# A nanobody interface on a putative Se/S carrier domain

A binder that covers both greasy and charged side chains has to match the first while compensating the second for the water it displaces. The site on the putative Se/S carrier protein-like domain-containing protein from *Porphyromonas crevioricanis* posed this problem, with helices and strands presenting leucine and methionine alongside arginine and glutamate. All structures and binding effects described here were computed, and are best read as plausible estimates rather than measurements.

Target sequence: MAGCNSFYVIFASTRAFLQALERIRKADIPHQVRTVPDYLHPECGMCLYIPAAYRSQSEEKIGQQPDTLFID

Starting nanobody: QVQLQESGGGLVQAGGSLRLSCKASGIVSSIESMTWYRQAPGKERELVALILSSGKSATVDSVKGRFTISRDNVQNTVYLEMNNLKPEDTAVYYCNAKLRFSPPDYWGQGTQVTVSS

Structure prediction before any mutation:
């Protein structure tokens, strides 16, 4: 089962990705930047990969947006 | 464990070009991403461009089409090619390296870019 200890955040745009990345980094939240698989046909080819323990903090810092997906 | 050295800054006329370099040394195989930041006097430091070890990259909208980030994995160097420079690009430019899951980040000392009108 993928993602049992971590989750992904997928963004609708490069702008949204860069904004979220800056907020995550300023908050010192552990993360990786990973490529989004091509079959998802992403406008932004990068996503965040974050330990599950930081889910609530990450949601707070990134904010709730309809086009931002948090995937376990 | 990682040392970063920026170079390539200087004084340039508006419309001109510069290429910044960030050479990484030390345990460079663990670097996940390299990021250029800049800080103008009296302003907060802002992200400009990011490049992953895979070569995938992104730039902020304010410099899109003018700045290009690239990397040379043999030289362990990341470049920021800056074209059509404007006075508002004047800042100290900092290179940042982030390792996998390993805060804190590593920072260079910065290189001054000054764009005269």
């Amino acid at each position: 089962m993928a993602g049992c200890n971590s989750f992904y955040v997928i963004f609708a745009s490069t702008r949204a990705f860069l904004q979220a990345l800056e907020r995550i980094r300023k908050a010192d939240i552990p993360h990786q930047v990973r490529t989004v698989p091509d079959y998802l046909h992403p406008e932004c080819g990068m996503c965040l990969y974050i330990p599950a323990a930081y889910r609530s903090q990450s949601e707070e810092k990134i904010g709730q947006q309809p086009d931002t997906l948090f995937i376990d | 464990q990682v040392q970063l050295q920026e170079s390539g800054g200087g004084l340039v006329q508006a419309g001109g070009s510069l290429r910044l370099s960030c050479k990484a040394s030390g345990i460079v195989s663990s670097i996940e991403s390299m990021t250029w930041y800049r800080q103008a006097p009296g302003k907060e430091r802002e992200l400009v461009a990011l490049i992953l070890s895979s070569g995938k990259s992104a730039t902020v909208d304010s410099v899109k089409g003018r700045f290009t980030i690239s990397r040379d994995n043999v030289q362990n160097t990341v470049y920021l090619e800056m074209n059509n420079l404007k006075p508002e690009d004047t800042a100290v430019y900092y290179c940042n390296a982030k390792l996998r899951f390993s805060p804190p980040d590593y920072w260079g000392q910065g290189t001054q870019v000054t764009v005269s009108s």

Residues are numbered sequentially along each chain, without an antibody numbering scheme. Replacements always refer to the nanobody, and each design was compared with its parent, the best design up to that point.

## The CDR2 face and the flanking loops

The first design combined A58W in CDR2 with R100A in CDR3, and predicted affinity fell sharply. Binder A58 had rested against target L18, while binder R100 lay near the like charge of target R34. Removing that repulsion should have cost little, so the bulky tryptophan was the likelier problem, although the complex could not be modelled reliably enough to tell.

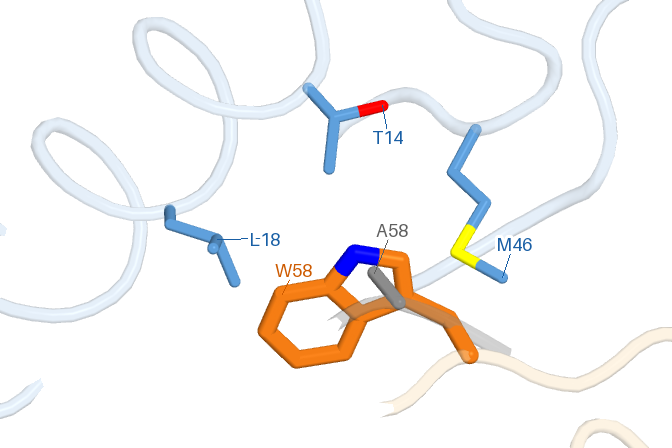
A58W beside target T14, L18 and M46, with the old side chain gray, the new one orange and target residues blue. Dashes in these pictures mark polar contacts in a single prediction; only those that persist from model to model count as bonds in the text.

Pairing S33F in CDR1 with F101I in CDR3 was predicted to be very damaging. Binder S33 had hydrogen-bonded to target R25, and binder F101 had lain against target P30, H31, Q32, Y49 and P51. No dependable pose emerged. Phenylalanine lacks serine's hydroxyl and isoleucine lacks a broad aromatic face, so either replacement could have been responsible.

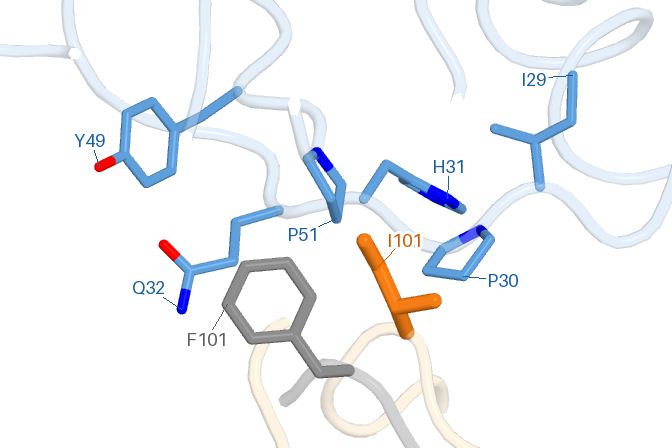
F101I, laid onto the parent's pose, with target P30, H31, Q32, Y49 and P51.

The CDR2 replacements L50F and L52V were predicted to weaken binding greatly. Both leucines had touched target M46, and binder L52 also reached target V33. The variant could not be placed with confidence, but enlarging one side chain while shortening the other may have spoiled a close hydrophobic fit.

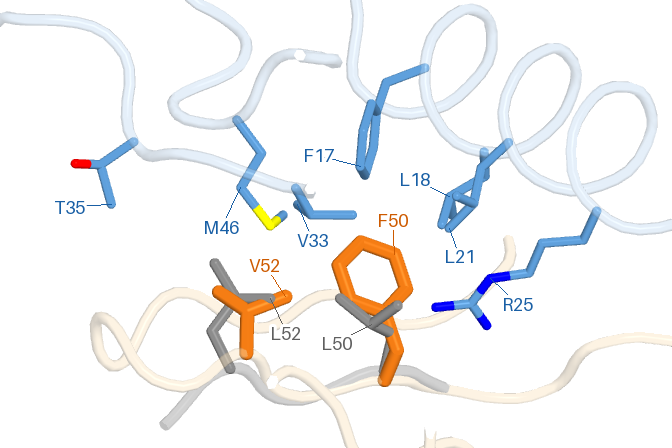
L50F and L52V, laid onto the parent's pose, near target F17, L18, V33 and M46.

With L50R and K56R, predicted binding was again much reduced. Binder K56 had run along target T35 and M46, and arginine preserved its charge. At position 50, however, arginine brought a charge to where leucine had met target M46. This seemed the more disruptive change, though there was no trustworthy pose to confirm it.

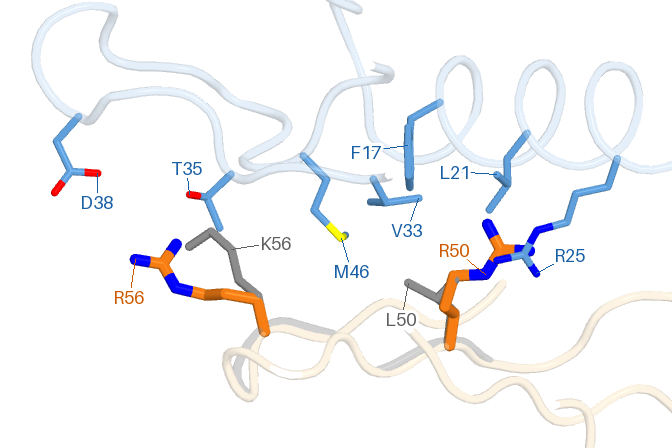
L50R and K56R, laid onto the parent's pose, near target R25, T35, D38 and M46.

Predicted affinity fell, less steeply, with L52I and the CDR3 replacement K98I. Binder I52 kept the leucine's contacts with target V33 and M46. Position 98 left target H31 and instead leaned against target R25, whose charged tip isoleucine cannot hydrogen-bond. The changed contacts pointed to position 98 as the likelier cause.

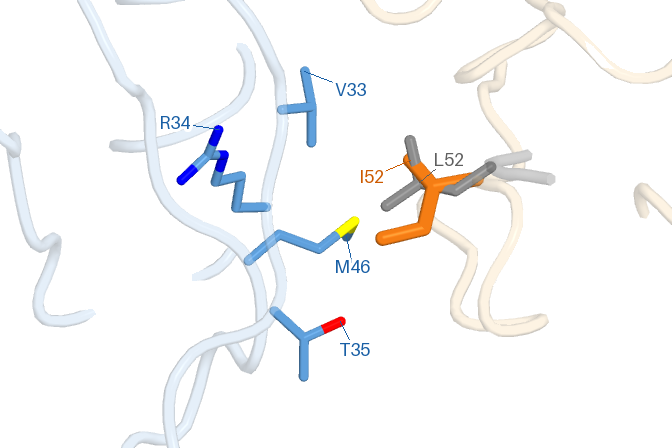
L52I with target V33, R34, T35 and M46.

A design carrying L52Y and F101Y was predicted to bind far more weakly, and its position on the target was uncertain. Tyrosine may have been too large for binder L52's place between target V33 and M46. At position 101 it added only a hydroxyl, but even that could have been awkward beside target P30, Y49 and P51.

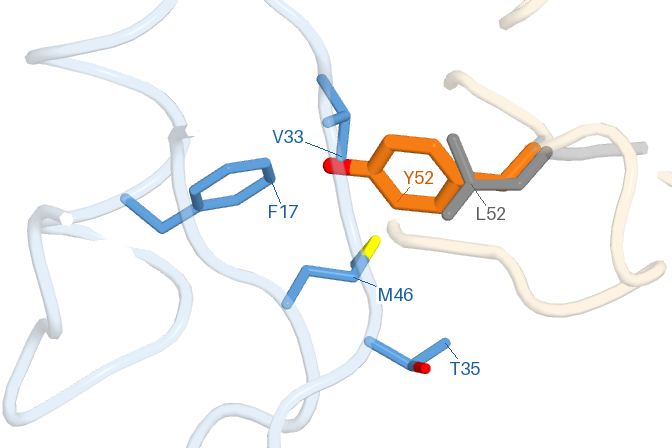
L52Y, laid onto the parent's pose, with target F17, V33, T35 and M46.

E32T in CDR1 together with S57V in CDR2 was predicted to be very harmful. Binder E32 had touched target Q32 and hydrogen-bonded to the backbone of target V33, whereas binder S57 only grazed target M46. Threonine might have been unable to reach that backbone, or valine might have disturbed CDR2. Without a reliable complex, the question stayed open.

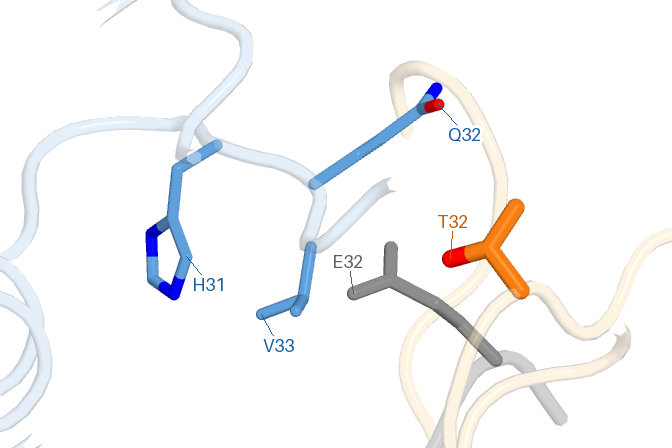
E32T with target H31, Q32 and V33.

L50S and R100Q also brought a large fall in predicted affinity, with no convincing pose. Glutamine removed the positive charge near target R34, but serine gave up most of the hydrophobic surface that binder L50 had offered target M46. That loss was the more plausible explanation. The starting nanobody remained the parent.

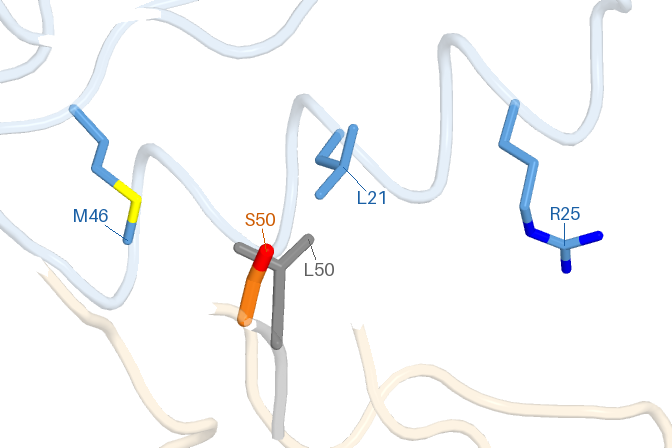
L50S with target L21, R25 and M46.

## Around target R25 and the H31–V33 strand

The combination of E32N and K98W was predicted to strengthen binding, and it became the parent. Binder N32 retained the contact with target Q32 and the hydrogen bond to the target V33 backbone. Binder W98 lay against target R25 and H31, hydrogen-bonding to the histidine's backbone and side chain. Elsewhere, binder F101 gained a backbone-to-backbone hydrogen bond with target H31, and binder R100 no longer sat close to target R34. Better pairing along the strand probably helped, although neither replacement was tested alone.

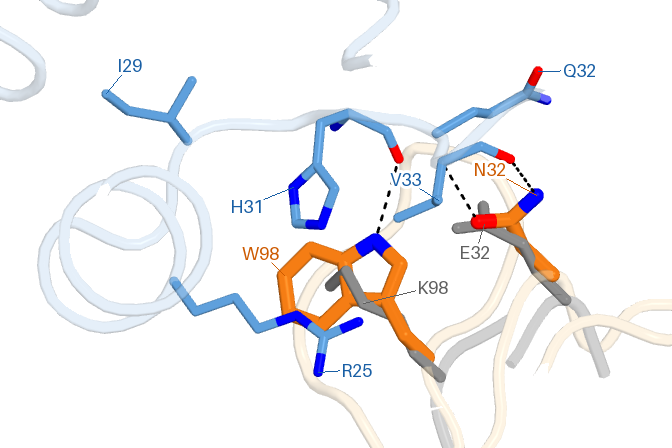
K98W and E32N with target R25, H31, Q32 and V33.

Introducing N32L and the CDR2 replacement S54D reduced predicted binding. Leucine still touched target Q32, but the hydrogen bond to the target V33 backbone vanished. Binder S33 also lost its bond to target R25, and binder W98 its bond to the target H31 side chain. Binder D54 formed a hydrogen bond to target T35, which serine had only brushed, but this apparently did not offset the losses.

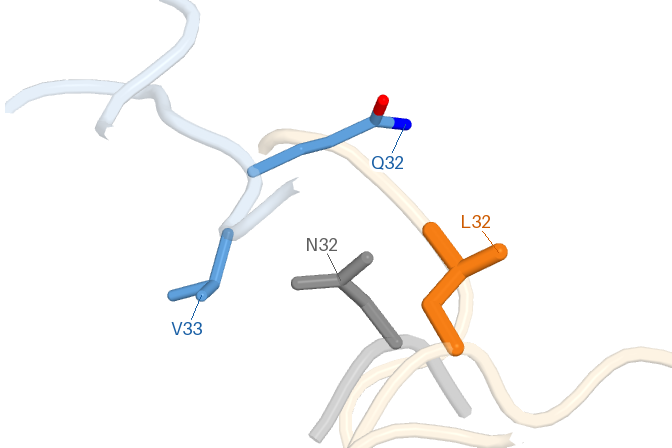
N32L with target Q32 and V33.

T35G in CDR1 and S54G were together predicted to be harmful. Neither glycine held a steady contact, so the hydrogen bond from binder T35 to target R25 was gone, as was that from binder W98 to the target H31 backbone. Framework residue Y37 gained contact and a hydrogen bond with target E22. The lost bonds, or the extra flexibility of glycine, may have outweighed this.

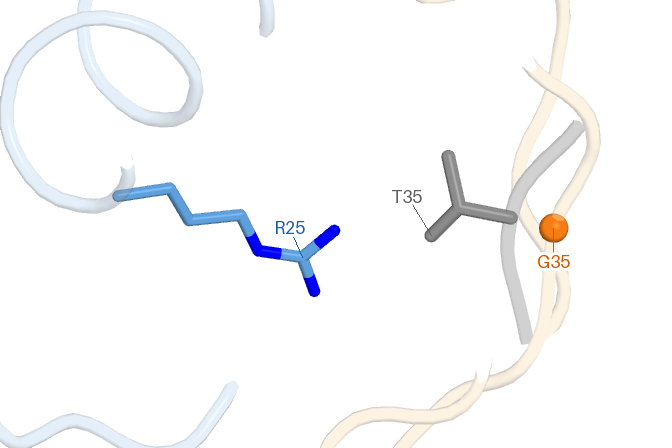
T35G beside target R25.

Predicted affinity rose with W98E and R100P, and both were carried forward. Binder E98 formed a salt bridge with target R25 while still touching and hydrogen-bonding to target H31. A position that began as lysine thus came to complement the arginine's charge. Binder P100 touched target Q32, as R100 had in the parent, and may have stiffened CDR3. Binder Y37 engaged target E22 and binder A58 reached target M46, while binder S33 lost its hydrogen bond to target R25.

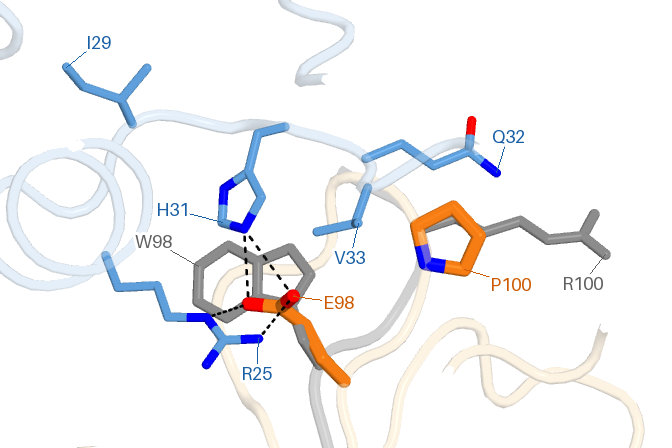
W98E and R100P with target R25, H31, Q32 and V33.

For S57V with A58H, predicted binding was severely reduced and no credible pose was found. Binder A58 had fitted against target L18 and M46, so histidine, like tryptophan earlier, may have been too large. However, S57V had also appeared in an earlier design with a steep predicted loss, and it could not be excluded as the cause.

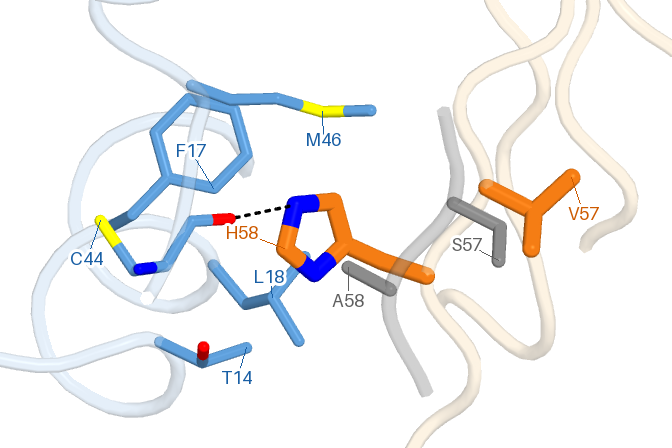
A58H and S57V with target T14, F17, L18 and M46.

S33V and the CDR3 replacement D105Q were predicted to be advantageous, giving a new parent. Binder S33 had by then only a marginal contact with target R25, and valine instead made a hydrophobic contact with target V33. Binder Q105 just reached target R25, where aspartate had made no lasting contact. Binder L50 gained target F17 and L18, while binder L52 lost target R34 and binder A58 lost target M46. Closer hydrophobic packing was a reasonable explanation, though the two replacements were not separated.

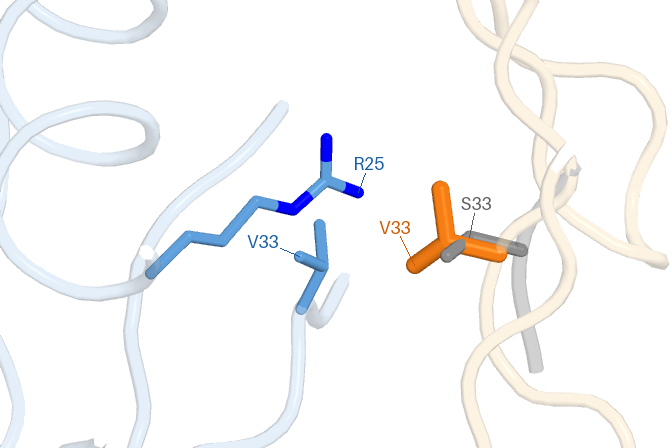
S33V with target R25 and V33.

## The rim and centre of the interface

Predicted binding was essentially unchanged by M34I in CDR1 and S57T, so the parent was kept. Binder position 34 made no steady target contact in either form, and threonine skimmed target M46 as serine had. Binder A58 regained target M46, while binder N32 slipped from target Q32 and binder L50 from target F17. These conservative replacements seemed to matter little at such peripheral positions.

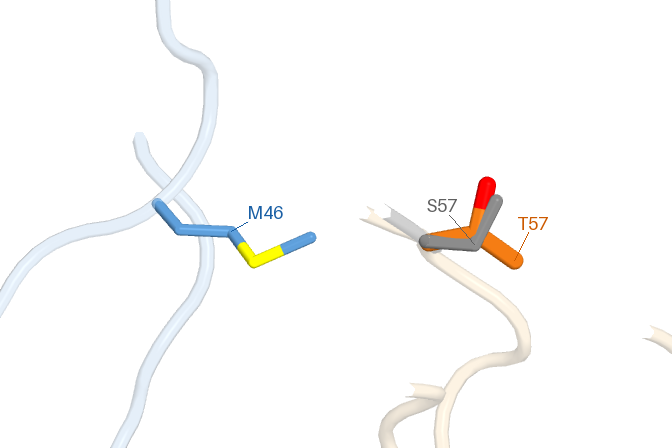
S57T beside target M46.

K56A, combined with S57T, was predicted to be tolerated but brought no gain. In this parent, binder K56 lay along target T35, G45 and M46 and formed a salt bridge with target D38. Alanine kept only faint contact with target T35 and M46, and binder A58 and L50 shifted as in the preceding design. The salt bridge was apparently dispensable, as can happen when water competes for both charges.

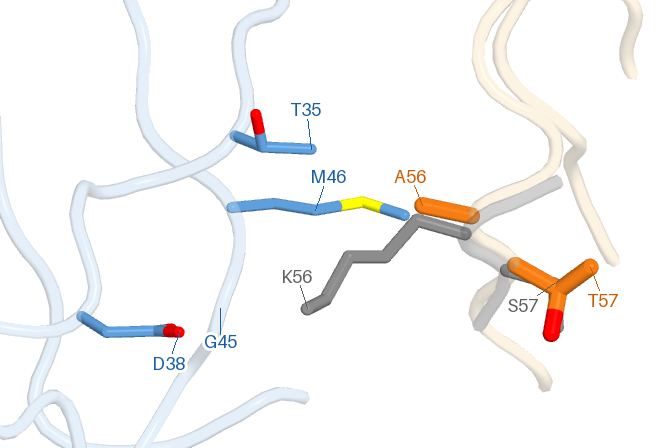
K56A and S57T with target T35, D38, G45 and M46.

The pair T35L and L52I was predicted to be harmless, and the parent again stood. Binder I52 preserved the contacts with target V33 and M46, supporting the idea that K98I had caused the earlier predicted loss. Leucine at binder position 35 gave up the hydrogen bond to target R25, but binder N96 supplied one and binder Y37 settled against the arginine. Neighbouring residues could seemingly stand in for the threonine.

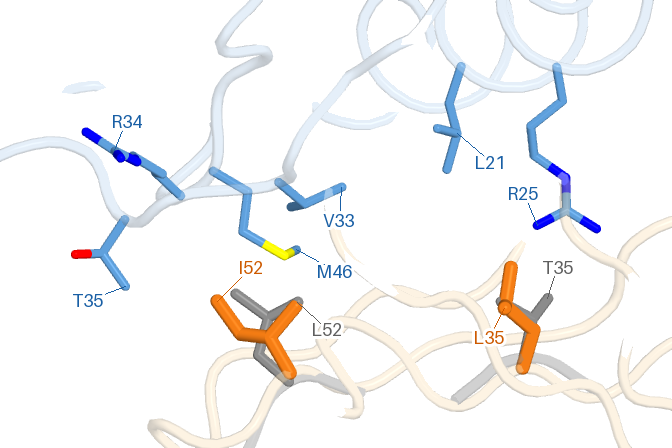
L52I and T35L with target L21, R25, V33 and M46.

With L50M and E98Q, predicted affinity fell. Binder M50 kept the contacts with target F17, L18 and M46. Binder Q98 hydrogen-bonded to target R25 and H31 but could not form the salt bridge. Binder S102 gained a backbone hydrogen bond with target H31 and binder Q105 moved closer to target R25, whereas binder N32 and P100 lost target Q32 and binder L47 lost target E22. The missing charge was the likelier cause, although methionine may have contributed.

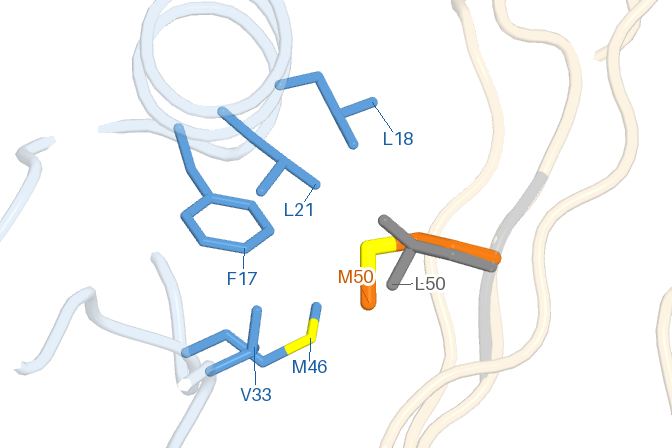
L50M with target F17, L18, L21, V33 and M46.

## The complete interface

The best design overall was the one that introduced S33V and D105Q, and it also carried E32N, K98E and R100P relative to the start. Its interface was modelled with confidence, and its predicted binding was greatly improved over the starting nanobody.

Final nanobody: QVQLQESGGGLVQAGGSLRLSCKASGIVSSINVMTWYRQAPGKERELVALILSSGKSATVDSVKGRFTISRDNVQNTVYLEMNNLKPEDTAVYYCNAELPFSPPQYWGQGTQVTVSS

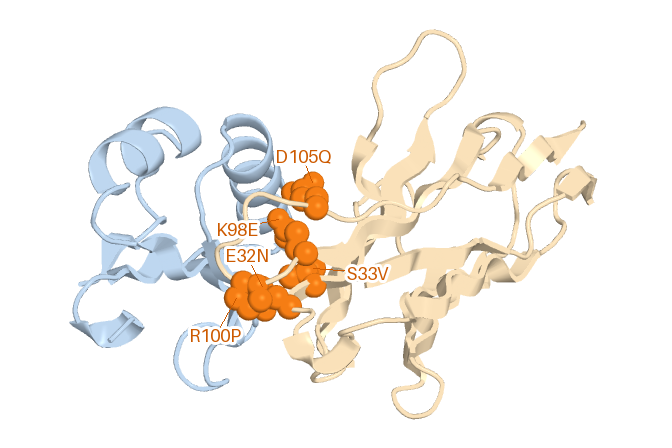
The final complex, with the target pale blue, the binder pale orange and side chains that differ from the start shown as orange spheres.

## What this target wants

Because replacements came in pairs, preferences at single positions remained inferences. The predictions favored a hydrophobic centre over target F17, L18, V33 and M46, supplied by binder valine at 33, leucine at 50, leucine or isoleucine at 52, and a small alanine at 58.

Around that centre, they favored glutamate at binder position 98 to pair with target R25 and H31, and asparagine at 32 to hydrogen-bond to the target V33 backbone. Phenylalanine at 101 covered target P30, Y49 and P51, with proline at 100 against target Q32. The framework also took part, with binder L47 on target L18 and E22, binder Y37 bonding to target E22 and R25, and binder D61 pairing with target R15. Binder positions 34 and 56 appeared more forgiving.

The predictions disfavored designs with large rings at binder positions 52 or 58, valine at 57, any tested substitute for L50 or F101, or glycines at 35 and 54 together. They also argued against giving up the backbone hydrogen bond at position 32 or the negative charge facing target R25.